# Shaping a nanobody against a Nocardia DUF3263 protein

Our target was the DUF3263 domain-containing protein from Nocardia.

Target sequence: MDREDLTIIEFALLWQPYGGPPAEEILVNFGMTELRFRSRVVDILAARGTPTDRPLRRHARATLRSYFEIGRSAALARAAATRRP

Starting nanobody: QVQLQESGGGLVQPGGSLRLSCAASGFTFSDARMSWVRQAPGEGREWVSSINGDGSRTWYADSVKGRFTIARDNVKNTLYLLMDSLKSDDTAVYYCAKGHGYVYEPGSVYWGQGTQVTVSS

This is the structural model for those sequences.
């Protein structure tokens, strides 16, 4: 897990007890929409870890379960929305 | 209380340049991550660029990389956006925004009133 990915996961974990990070916090701190941030979390946590980062990935998947499910739906919606007429 | 005031917008031809400024007050400017966000008519908000408190790290949207430069002056408490090679797609209201970083504080994201940038032939 690189440093930016780690920062994203730690930010998500920090805000989880408060219902997740507000969209404005995500935008200002990471330059993402809430949907893109959730999709990014899904992508980071779906990757096969190294032995060093695998325990953090396991903890984050369990703790951020709602993000994981919502982020997958957001990723599918983004793919559909980027089709140009 | 936090106040952000943007300036420097205007009408410019494609290929032109502008420098936006954001005067900041009511907080310790050098501690805050600052961002530029733009909104075109009828569109959602689009993040443009961010800079950390001491200016040692900058981030850019892919749509502006190589054309825009974010900067800050922590003595004058002013955020800048230097825009070069402007295109019609850059037409928008540009807002400066303050986040609260890693420490949770309810209601701590702040926006300026915005400055209009219009790129037309």

Binding changes reflect how a structure prediction model judged each variant's interface, so both structures and outcomes were computed, not measured.

## CDR1 and CDR3 around the target's N29

We began with R33Y+S108R (numbered sequentially along the chain), which was predicted to bind more weakly than the starting design. In CDR1, R33 had rested against the target's N29 and hydrogen-bonded to its backbone, while S108 in CDR3 only grazed the target's E25. The variant could not be placed reliably, so we had no new contacts to inspect.

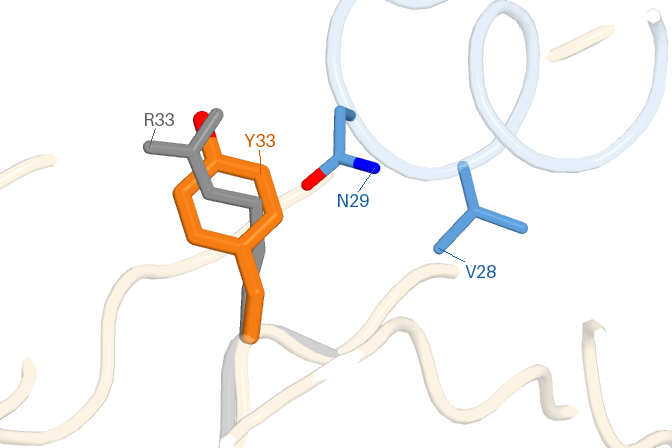
R33Y overlaid on the earlier pose, with the old side chain in gray, the new one in orange, and target residues V28 and N29 in blue. Only one of the repeated predictions is pictured each time, with dashes for its possible hydrogen bonds; a bond that most other predictions lack is treated as absent in the text.

R33Y+Y104T also came out behind in the prediction. Besides replacing the arginine, it removed the CDR3 ring that lay against the target's W15, and its pose was again uncertain. The shared R33Y was a natural suspect, although neither variant isolated it.

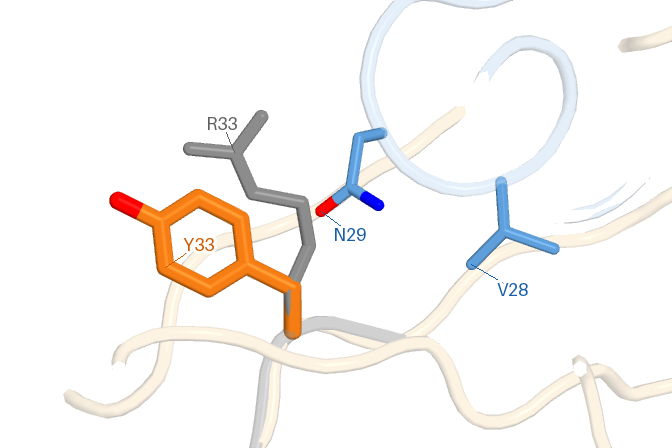
R33Y on the earlier pose, beside target residues V28 and N29.

With H100W+Y104L, predicted affinity rose sharply, and this variant became the current lead. H100 had only brushed the target's W15 and E25. In a shifted pose, W100 lay against the target's T7, E10, F11 and L14, and made a backbone hydrogen bond to N29. L104 just reached the target's L14.

Elsewhere, the binder's R33 gained a salt bridge with the target's E4, while its W47 and W59 met the target's L27 and E4, respectively. Covering the hydrophobic patch around the target's F11 plausibly helped, but the credit belonged to the pair.

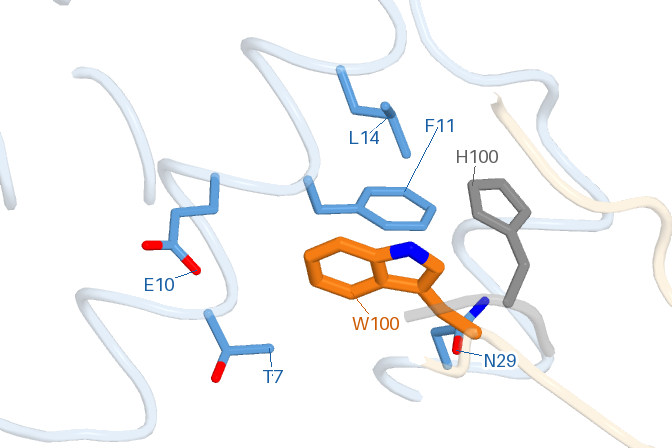
H100W with the old binder overlaid on the new pose, among target residues T7, E10, F11, L14 and N29.

Next came R33G+P106F, predicted to bind much more weakly than the current lead. Glycine removed the side chain that held the target's E4 and N29. Phenylalanine replaced a compact, rigid proline nestled against the target's L14, W15 and Y18. No dependable pose emerged, and either loss could have been responsible.

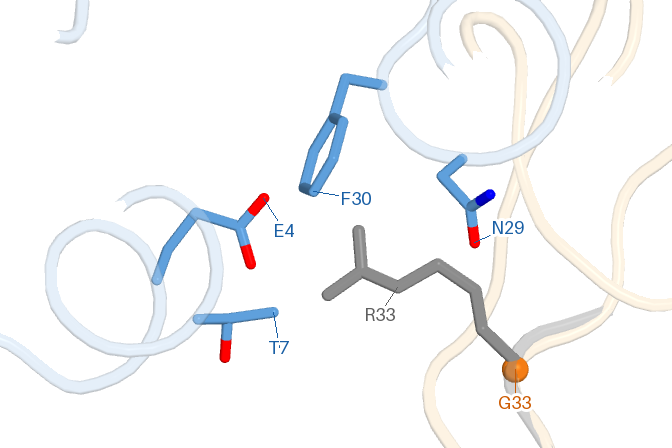
R33G on the earlier pose, near target residues E4, T7, N29 and F30.

## The loops around the target's V28 and E25

For S35W+N52Y, predicted affinity was far lower. The small S35 had fitted against the target's V28 and hydrogen-bonded to its backbone, whereas N52 in CDR2 had no consistent partner. Tryptophan may have been too large for the serine's space, though the complex was too uncertain to show this.

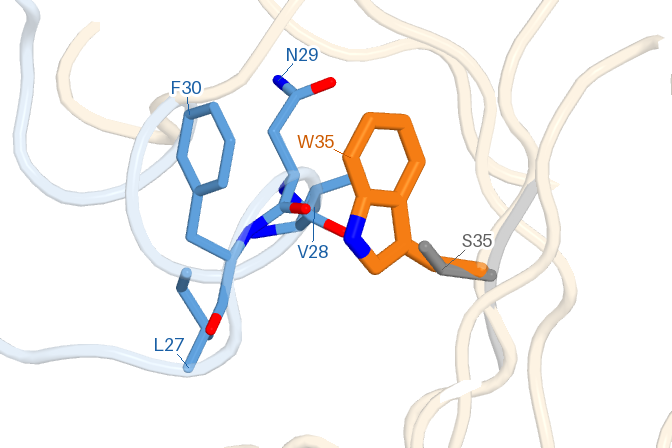
S35W on the earlier pose, facing target residues L27 through F30.

G99D+W100L came out far behind in the prediction, without a settled pose. G99 had sat at the edge of the target's V28 and N29, where aspartate might have buried a charge. Leucine replaced the ring that covered the target's T7, E10, F11 and L14. We could not separate the two effects.

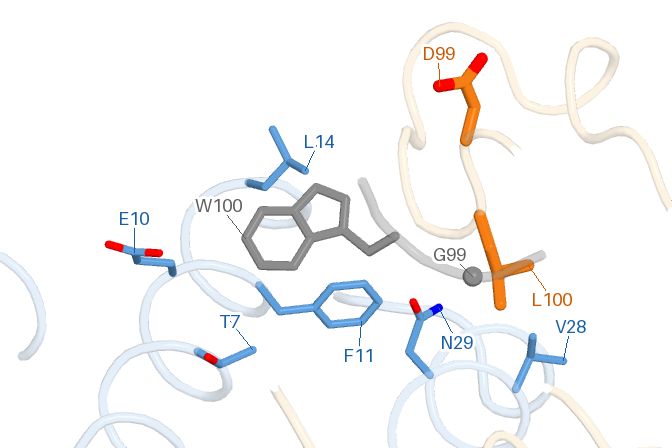
G99D+W100L with target residues T7, E10, F11, L14, V28 and N29.

N52L+Y102K was predicted to bind more tightly, and both mutations were carried forward in the current lead. Neither position touched the target consistently before or after, so their own contacts did not explain the gain.

Nearby, the binder's W100 traded side-chain contact with the target's E10 for N29, and its L104 took over E10. The binder's G107 also gained a backbone hydrogen bond to the target's E25. The benefit may therefore have come from CDR3 settling differently.

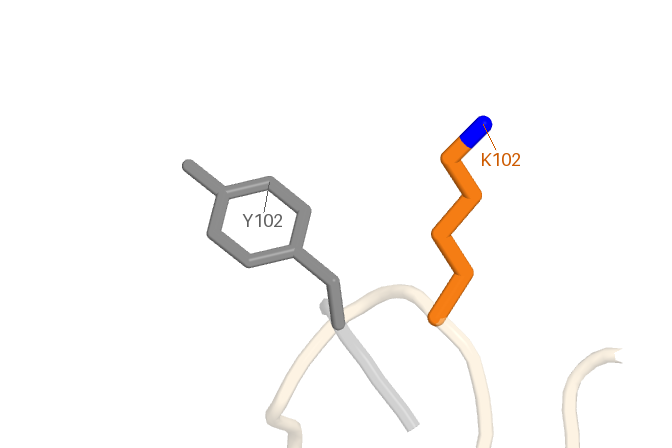
Y102K, with no target residue close enough to be drawn.

Predicted affinity fell with S108G+V109A. V109 had spanned the target's E24, E25 and V28, but the shorter alanine reached only E24. Binder positions 107 and 108 both lost their backbone hydrogen bonds to the target's E25. Less nonpolar surface and a more flexible backbone probably loosened this end of CDR3.

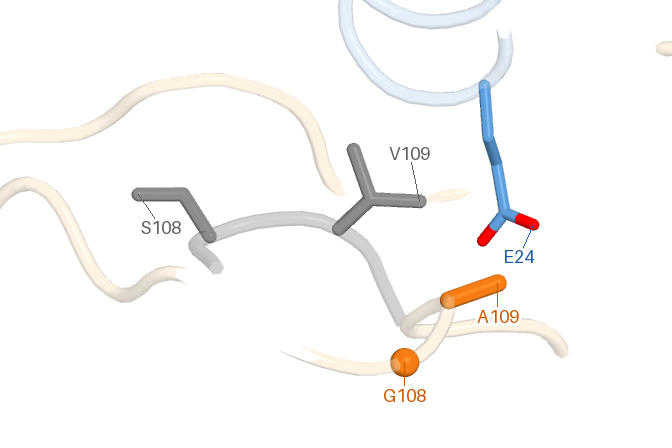
S108G+V109A with the old binder overlaid on the new pose, beside target residue E24.

## The target's E4 and F11

R33S, on its own, was predicted to be very harmful. Serine still hydrogen-bonded to the target's N29, but it no longer lay against that residue, and the salt bridge with E4 was gone. CDR3 also lost contacts with the target's T7, W15 and E25. A hydrogen bond alone was apparently not enough here, which suggested that arginine's reach and positive charge steadied the wider interface.

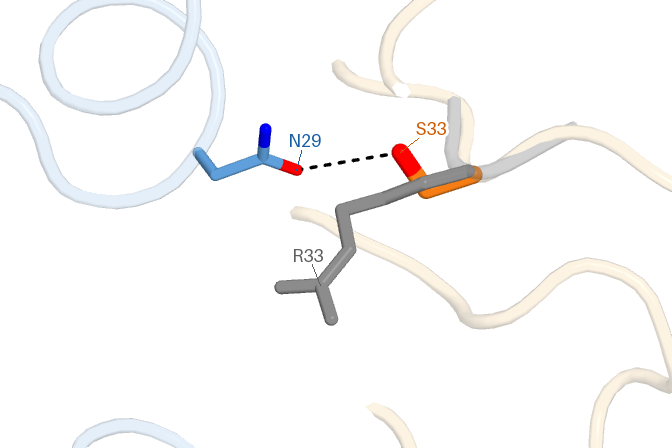
R33S with the old binder overlaid on the new pose, next to target residue N29.

W100I, another single mutation, came out ahead in the prediction and gave us a new current lead. Isoleucine gave up the target's T7 but stayed against F11 and N29, keeping the backbone hydrogen bond to N29. The binder's S108 added a hydrogen bond to the target's E25.

So position 100 did not need a large aromatic ring. A compact, branched hydrophobic side chain seemed to cover the target's F11 well enough, perhaps while letting the loop sit more comfortably.

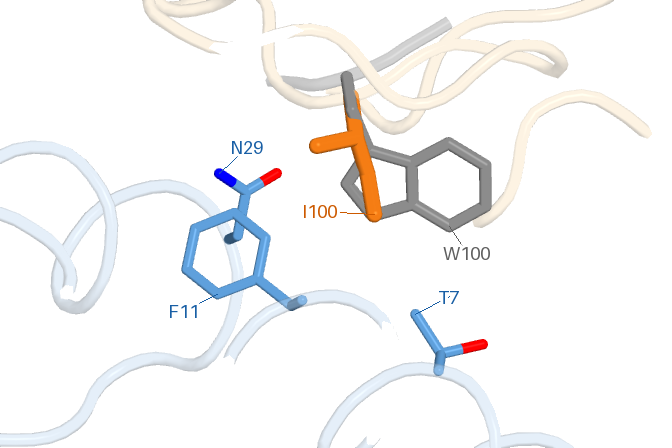
W100I with target residues T7, F11 and N29.

## CDR2 and its neighbors near the target's F30

S50M was predicted to be harmless, with binding about the same, and was not kept. S50 had scarcely reached the target's V28, while the longer methionine lay along N29 and F30. There was evidently room for a flexible side chain, but extra contact did not translate into a predicted gain.

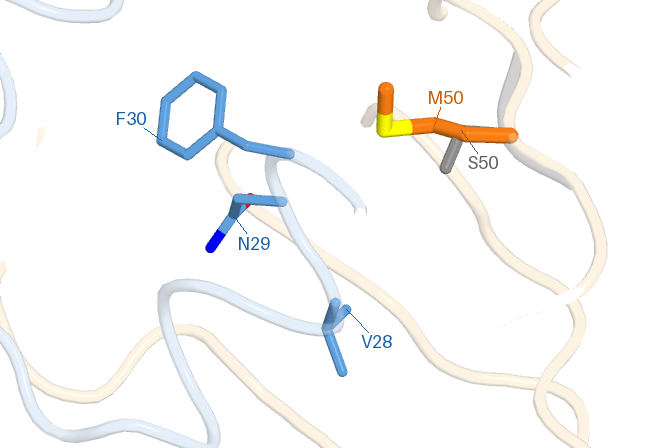
S50M beside target residues V28, N29 and F30.

With R33F+L52G, predicted affinity fell steeply, and the binding arrangement was unclear. L52 had made no lasting contact with the target. Phenylalanine, however, could reproduce neither R33's salt bridge with the target's E4 nor its side-chain hydrogen bond to N29. That fitted the lesson of R33S, although glycine might also have loosened CDR2.

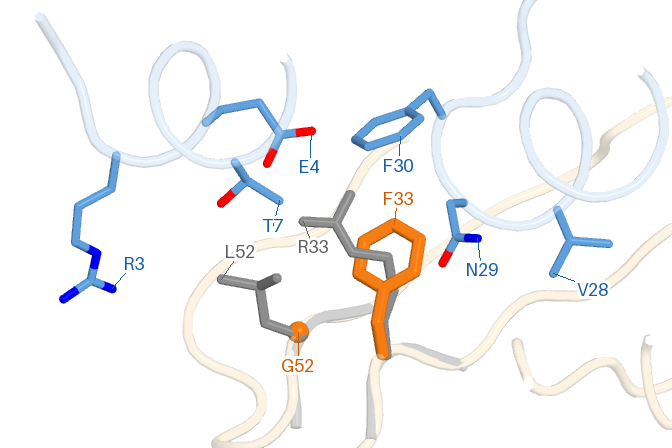
R33F+L52G on the earlier pose, with target residues including E4, T7 and N29.

S50R+G99V was predicted to bind far more weakly. Both original residues were small and lightly touched the target's V28, with G99 also skimming N29. Enlarging them together may have crowded the interface, but we had no trustworthy pose to confirm it.

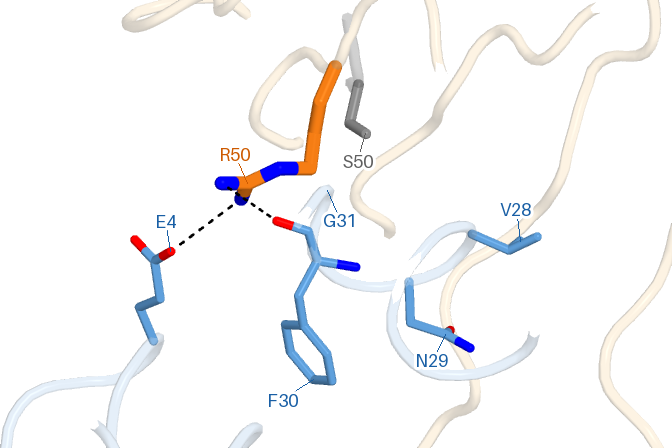
S50R near target residues E4 and V28 through G31.

## From the target's E10 and W15 to V28

L104K+G107R left predicted affinity essentially unchanged, so the current lead stayed. L104's contact with the target's E10 gave way to a lysine that only brushed E10 and L14. R107 grazed the target's W15 and E25, without the backbone hydrogen bond that G107 had made.

In return, the binder's I100 reached the target's F30, and its P106 and S108 gained hydrogen bonds to the target's W15 and N29, respectively. Gains and losses may simply have cancelled.

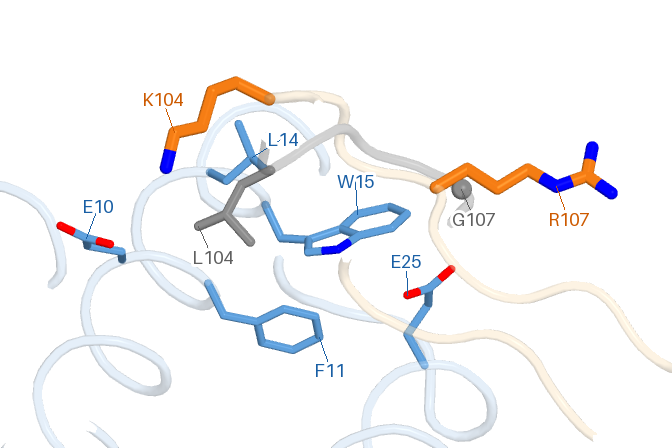
L104K+G107R with target residues E10, F11, L14, W15 and E25.

S56N+I100P came out far behind in the prediction and could not be positioned with confidence. S56 had no regular partner, while I100 had contacted the target's F11 and made a backbone hydrogen bond to N29. Proline lacks a backbone amide hydrogen and restricts loop shape, which made it the likelier cause, though it was not tested alone.

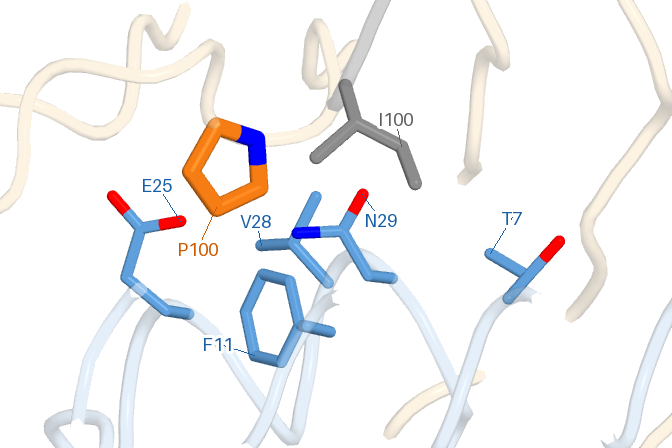
I100P on the earlier pose, among target residues T7, F11, E25, V28 and N29.

For S35K, predicted affinity was much lower, and the pose remained unresolved. A long, charged side chain had replaced the serine that sat snugly against the target's V28 and bonded to its backbone. Together with the variant containing S35W, this suggested a site with little room to spare.

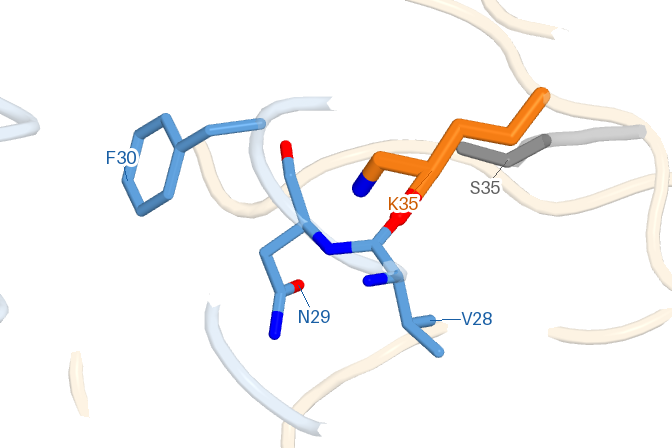
S35K facing target residues V28, N29 and F30.

## The interface as a whole

The best design was the one produced by W100I, which differed from the start by N52L+H100I+Y102K+Y104L. It was predicted to bind far more tightly than the starting nanobody, through a confidently modelled interface.

Final nanobody: QVQLQESGGGLVQPGGSLRLSCAASGFTFSDARMSWVRQAPGEGREWVSSILGDGSRTWYADSVKGRFTIARDNVKNTLYLLMDSLKSDDTAVYYCAKGIGKVLEPGSVYWGQGTQVTVSS

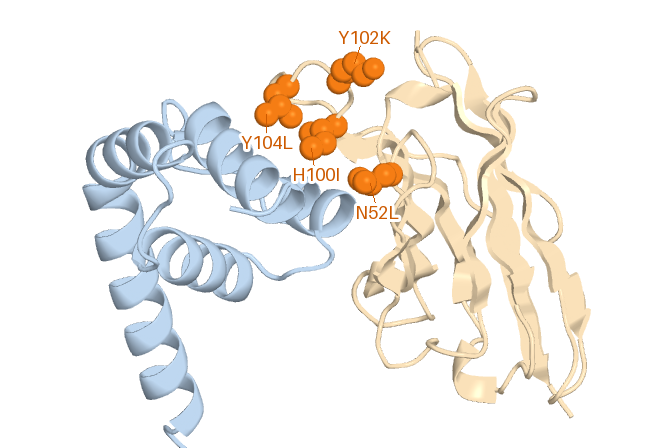
The final complex, with the target in pale blue, the binder in pale orange, and side chains that differ from the start as orange spheres.

So what did this target want from a binder? The predictions favored arginine at 33 to link the target's E4 and N29, a small hydrogen-bonding serine at 35 against V28, and a hydrophobic residue at 100, preferably isoleucine, against F11.

Further along CDR3, the favored design kept P106 against the target's L14, W15 and Y18. The backbone of binder positions 107 to 109 bonded to the target's E25, with valine at 109 covering E24, E25 and V28. The binder's W47, W59 and W111 added contacts but were never varied, while positions 50, 104 and 107 tolerated some change.

The predictions argued most directly against shortening R33 to serine or putting lysine at 35. Paired mutations also cautioned against aromatic rings at 33, 35 or 106, enlarging G99, placing proline at 100, and trimming S108 and V109 together.